# Fitting helices to a metal-sulfur cluster assembly factor

How do you grip a surface where prolines, oily side chains and exposed backbone lie right beside charged residues? Carbon needs covering, while polar groups need partners to replace the water they lose. That is the problem posed by this site on a metal-sulfur cluster assembly factor from Chloroflexota.

Our target is: MHPGRRSNVHLQHSQTYHWRSLMMNLEPPMPPSDQTKQNPEPKSNRPKWEVEDTHPELVEEILKALRTVIDPEIGLDIIALGLIRNIQVTDEGANVVMILTTPFCPYGPALLEMARQKVEQVVGKPTTIELGTEIWDRSMMEDDAMAMWGLY

We start from this 90-residue helical minibinder: SSSRERRRRRREKRRLFNIYKQEIDKAAASEGLEEAGEYYLDQMYELAENEELSYDELMEELQKTYDKFLKDFRRRLRRRRRRRRRRRRR

All structures and binding effects here are computed estimates, untested by experiment. Each step alters the binder and is compared with the best design so far.

## Q22L

We begin in the binder's first helix, where Q22 rests against target L131 and hydrogen-bonds to its backbone. Q22L appears to impair predicted binding, so glutamine stays. Leucine still touches L131, but it has no amide, and the missing hydrogen bond is the likely cost.

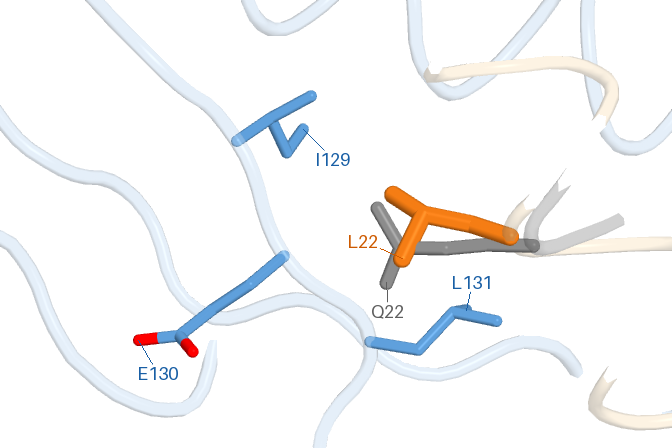
Q22L beside target I129, E130 and L131, with the old side chain gray, the new one orange and target residues blue. Each close-up shows one of several predicted models, with close polar atoms joined by dashes; the text goes by what most predictions agree on, which may be fewer bonds.

## R15N/L70I

Binder R15 lies against target R116, positive beside positive, while L70, in the third helix, touches target P106. The binder with R15N/L70I should bind less avidly than the best design so far, and we drop both. Asparagine only grazes target T127 and T128, and isoleucine touches F104 instead of P106. Lost packing may outweigh the charge relief, though we cannot say which change is responsible.

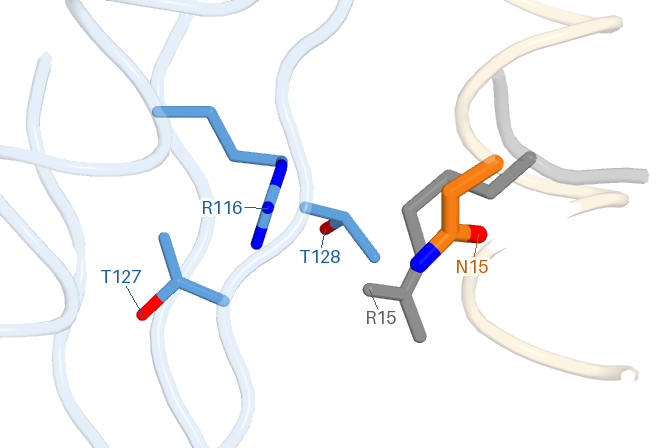
R15N with target R116, T127 and T128.

## G32Q/M59F

Binder G32 sits in a loop with no lasting target contact; M59, in the third helix, meets target A110 and E113. With G32Q/M59F we likely have a better binder, and both are carried forward. Phenylalanine keeps those neighbors and adds target W19 and R20, while Q32 stays off the interface. Elsewhere, binder Q63 reaches W19 and K26 loses a backbone hydrogen bond. The broad ring is a plausible explanation, but this step does not isolate it.

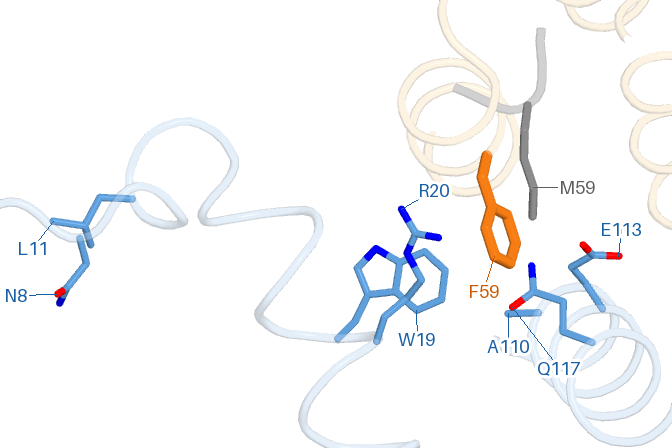
M59F among target W19, R20, A110 and E113.

## Y66S/L77F

In the third helix, Y66 covers target P106 and P109 and hydrogen-bonds to the backbone of C105. L77 currently has no steady partner. Y66S/L77F appears to impair predicted binding severely and is discarded. The model no longer places the binder with confidence, so we have no new contacts to read. Losing the tyrosine ring is a reasonable suspect, although added bulk at 77 may contribute.

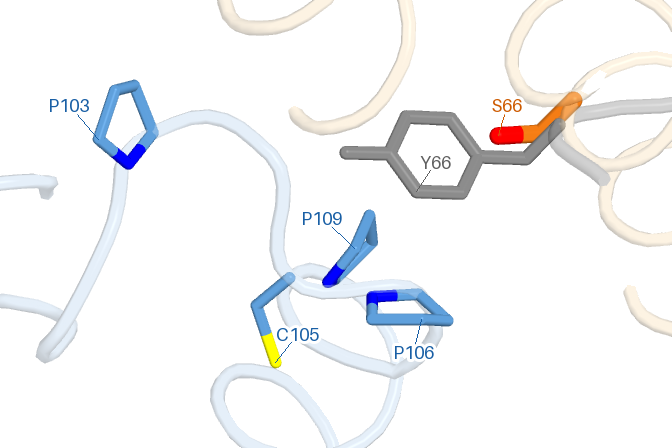
Y66S laid onto the earlier design's pose, near target C105, P106 and P109.

## Y66F

Now only the hydroxyl comes off Y66, the group that bonds to target C105. This binder should hold the target less avidly, so we keep tyrosine. Phenylalanine still covers both prolines, and binder K26 regains its bond to the G132 backbone, but the C105 bond is gone. We can infer that the hydroxyl contributes something the ring cannot supply.

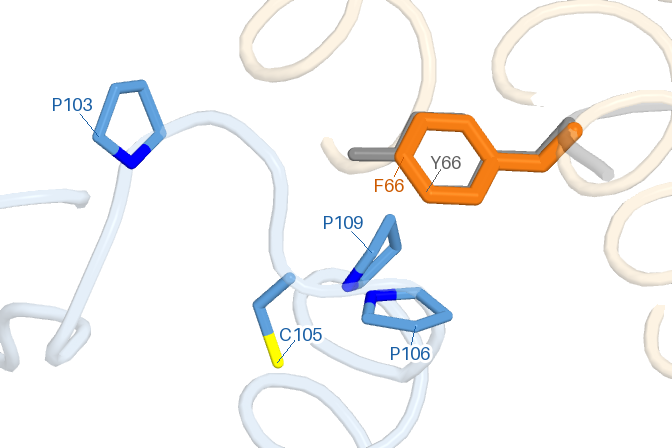
Y66F beside target C105, P106 and P109.

## R15L/E31Q

Binder R15 still faces the like charge of target R116, and E31, at the end of the first helix, touches target F104. R15L/E31Q likely makes a better binder, and we adopt both. Leucine retains contact with R116, and glutamine with F104. The binder shifts: Q22 bonds to the target's I129 backbone, R11 approaches R116, and F59 leaves W19 and R20. Shedding charge while preserving packing may help, but the credit belongs to the pair.

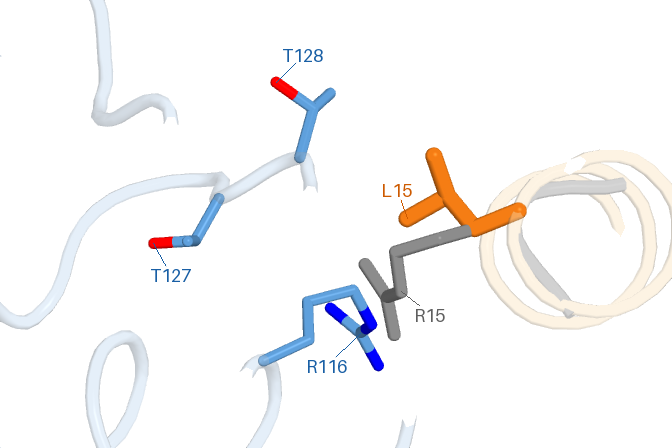
R15L near target R116, T127 and T128, with the old binder laid onto the new pose.

## K26R

In the first helix, K26 lies along target L131 and hydrogen-bonds to the backbone of G132. K26R appears to weaken binding in the model, so lysine stays. The binder moves, and arginine keeps the L131 contact without the hydrogen bond. Its larger, flat tip perhaps cannot find the backbone in this arrangement.

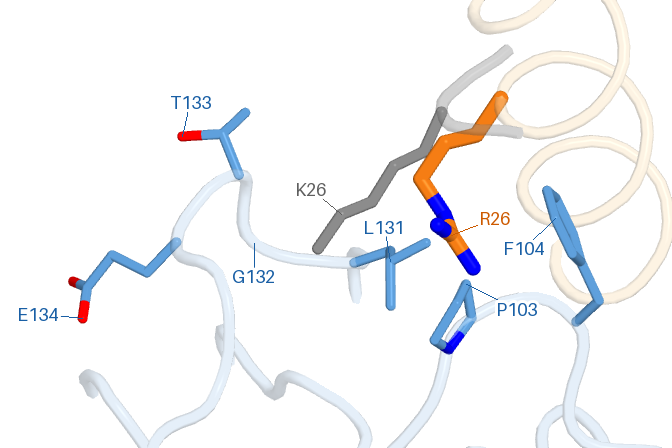
K26R near target L131, G132 and T133.

## L16Y/L77W

Binder L16, in the first helix, touches target E113, and L77 now touches F104. With L16Y/L77W, the binder should bind far less avidly, and both leucines remain. No reliable placement emerges. Large rings may crowd spaces that accommodate leucine, but either change could be responsible.

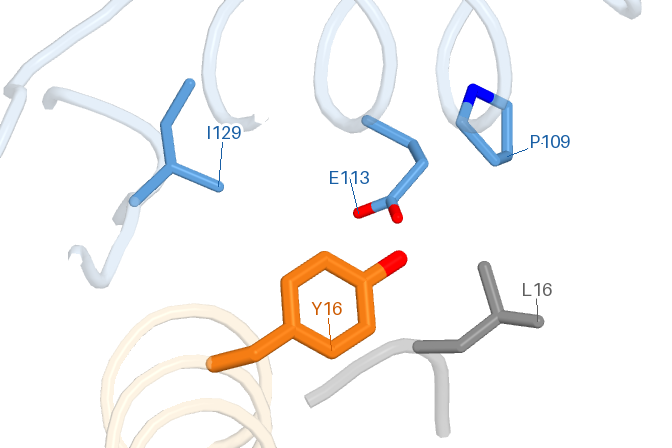
L16Y laid onto the earlier design's pose, near target P109, E113 and I129.

## E23V

Binder E23, midway along the first helix, sits against target G108, P109 and L112, a nonpolar neighborhood. E23V likely gives a better binder and is carried forward. Valine meets target L100 and P109, while binder A27 and S30 gain contact with P103. This single change probably spares the cost of burying an unpaired carboxylate, and the shorter side chain may let the helix settle closer.

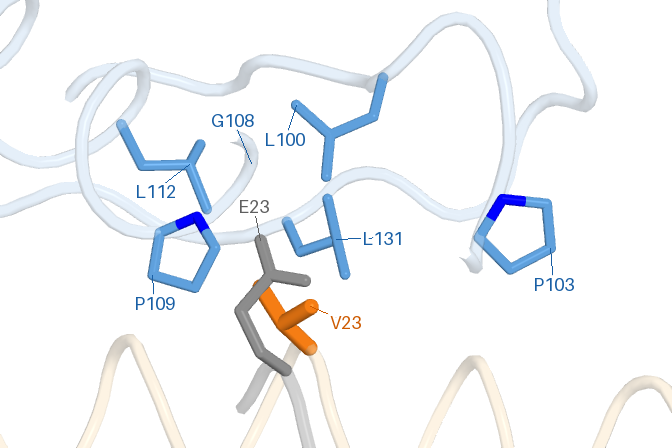
E23V among target L100, P103, G108, P109 and L112.

## K26R

With V23 in place, we try arginine for K26, which still touches target L131 and bonds to G132. K26R appears to leave predicted binding about unchanged, and lysine is retained. The binder shifts, and arginine bonds to the L131 and G132 backbones while touching L131 and T133. Keeping a backbone bond may explain why it is tolerated this time, yet the extra contacts bring no clear gain.

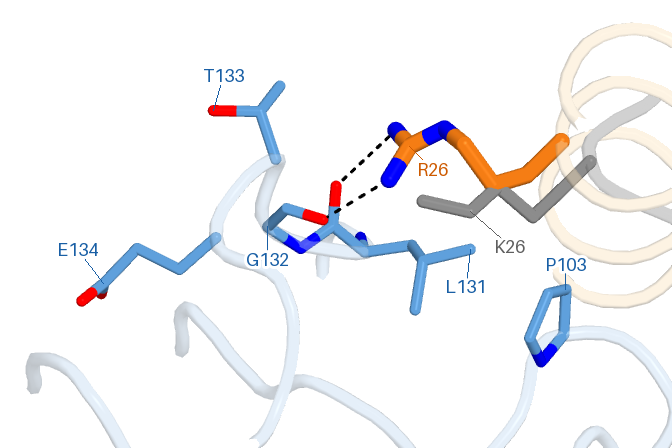
K26R beside target L131, G132 and T133.

## E60W

Binder E60, in the third helix, just brushes target H10 and L11. The binder with E60W should bind about as avidly as the best design so far, so we leave it aside. Tryptophan finds no consistent partner, suggesting that this peripheral position offers no pocket to fill.

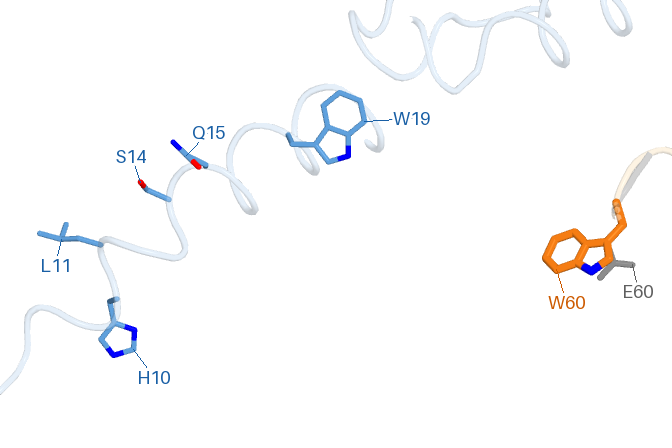
E60W near target H10, L11 and W19.

## F73L

In the third helix, F73 leans against target F104. F73L is likely on par with the best design so far and is not adopted. Leucine keeps that contact, so an aromatic ring seems optional. Elsewhere, binder R11 gains a salt bridge to target E120, while S30 leaves P103 and R74 loses its backbone bond to F104.

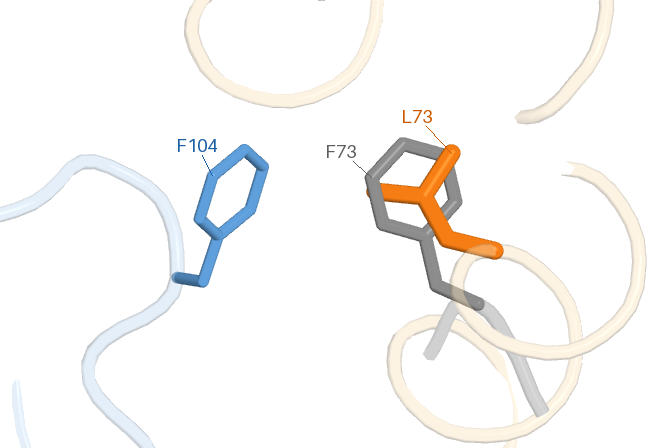
F73L beside target F104.

## D25E/K26R

Binder D25 has no stable target contact; its neighbor K26 engages target L131 and G132. D25E/K26R appears to have no real effect on predicted binding, and neither is kept. Glutamate remains unengaged, presumably facing solvent, while arginine again bonds to both backbones and reaches T133.

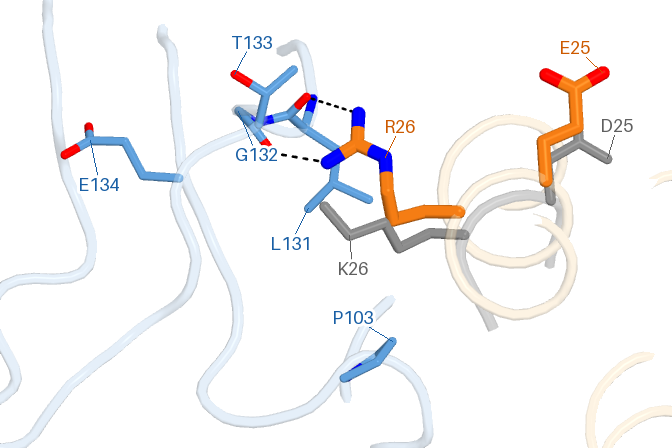
D25E/K26R near target L131, G132 and T133.

## R89N

R89 lies at the far end of the binder's third helix, clear of the target. With R89N, the binder should bind just as avidly, and we keep arginine. Asparagine is equally remote. A salt bridge appears between binder R11 and target E120, but nothing in the local contacts explains it.

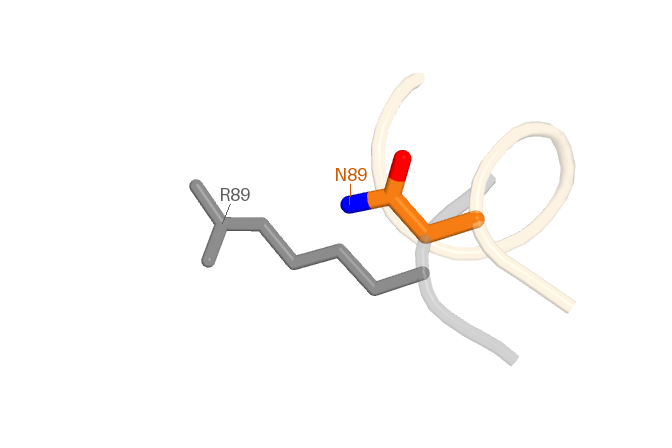
R89N, with no target residue close enough to draw.

## K26R/R74F

Binder K26 bonds to the backbone of target G132, and R74, in the third helix, to that of F104. K26R/R74F is likely a match for the best design so far, which stands. R26 repeats its contacts with L131, G132 and T133, while F74 lies against F104. Nonpolar contact may compensate for the lost hydrogen bond.

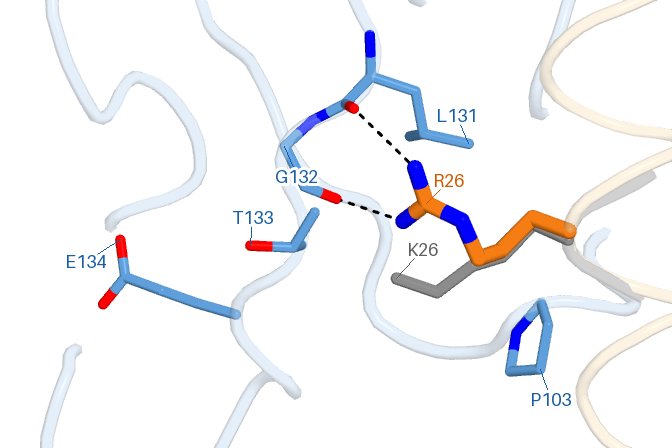
K26R with target L131, G132 and T133.

## R74F

Here we replace only R74, with its bond to the target's F104 backbone. R74F appears to make little difference to predicted binding and is set aside. The binder shifts and the ring again meets F104, supporting the idea of a roughly even trade.

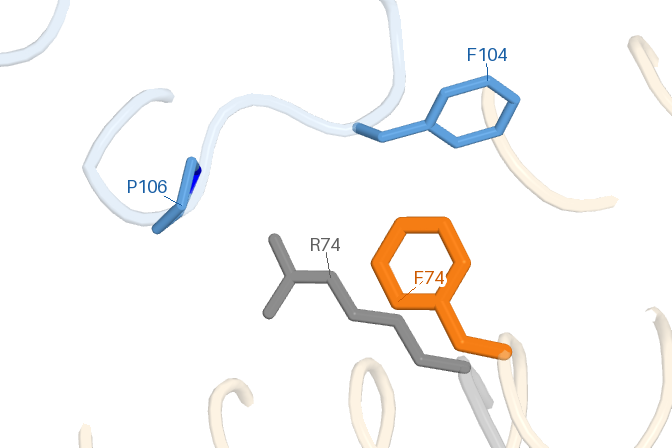
R74F near target F104 and P106.

## K26R/E46A

We pair arginine at K26, the partner of target L131 and G132, with alanine at E46, off the interface in the binder's second helix. K26R/E46A should bind about as avidly as the best design so far, so neither is adopted. Arginine makes its familiar backbone bonds and T133 contact; alanine stays away from the target, probably too distant to matter.

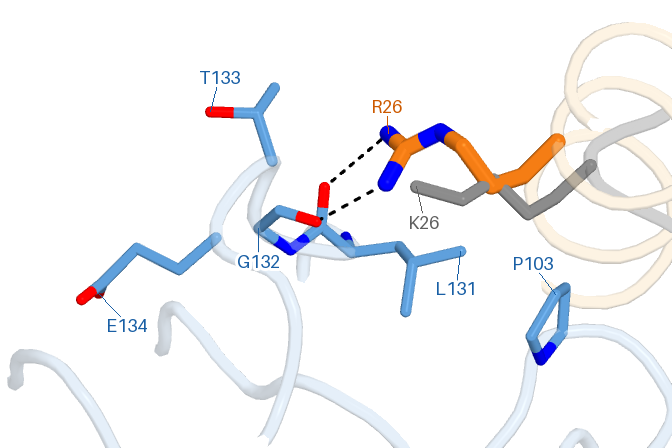
K26R next to target L131, G132 and T133.

## What this target wants

The best design overall carries R15L/E23V/E31Q/G32Q/M59F. It has a confidently modeled interface and is predicted to bind far better than the starting design.

Its sequence is: SSSRERRRRRREKRLLFNIYKQVIDKAAASQQLEEAGEYYLDQMYELAENEELSYDELFEELQKTYDKFLKDFRRRLRRRRRRRRRRRRR

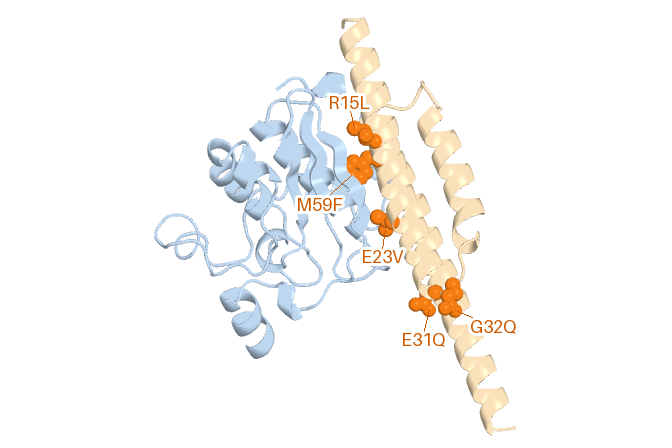
The final complex, with the target pale blue, the binder pale orange and side chains that differ from the start as orange spheres.

The predictions favor a nonpolar center. A small hydrophobic residue at binder position 23 suits target L100 and P109, with binder I19 and Y20 also covering P109. Binder A27, L70 and F73 line the target's P103–P106 loop, and leucine serves equally at 73. F59, L15 and Q31 belong to favored pairs, so their individual worth is uncertain.

Around that center, the predictions favor hydrogen bonds to exposed target backbone: glutamine at binder position 22 for L131, tyrosine at 66 for C105, and lysine at 26 for G132, with arginine comparable in the V23 design. Position 74 accepts either arginine or phenylalanine.

The models argue against an acid at 23, stripping the polar groups from 22 or 66, and the combinations that put large rings at 77, though those also alter 16 or 66. Changes away from the interface are generally expected to offer little, and extra contacts alone do not ensure a stronger predicted binder.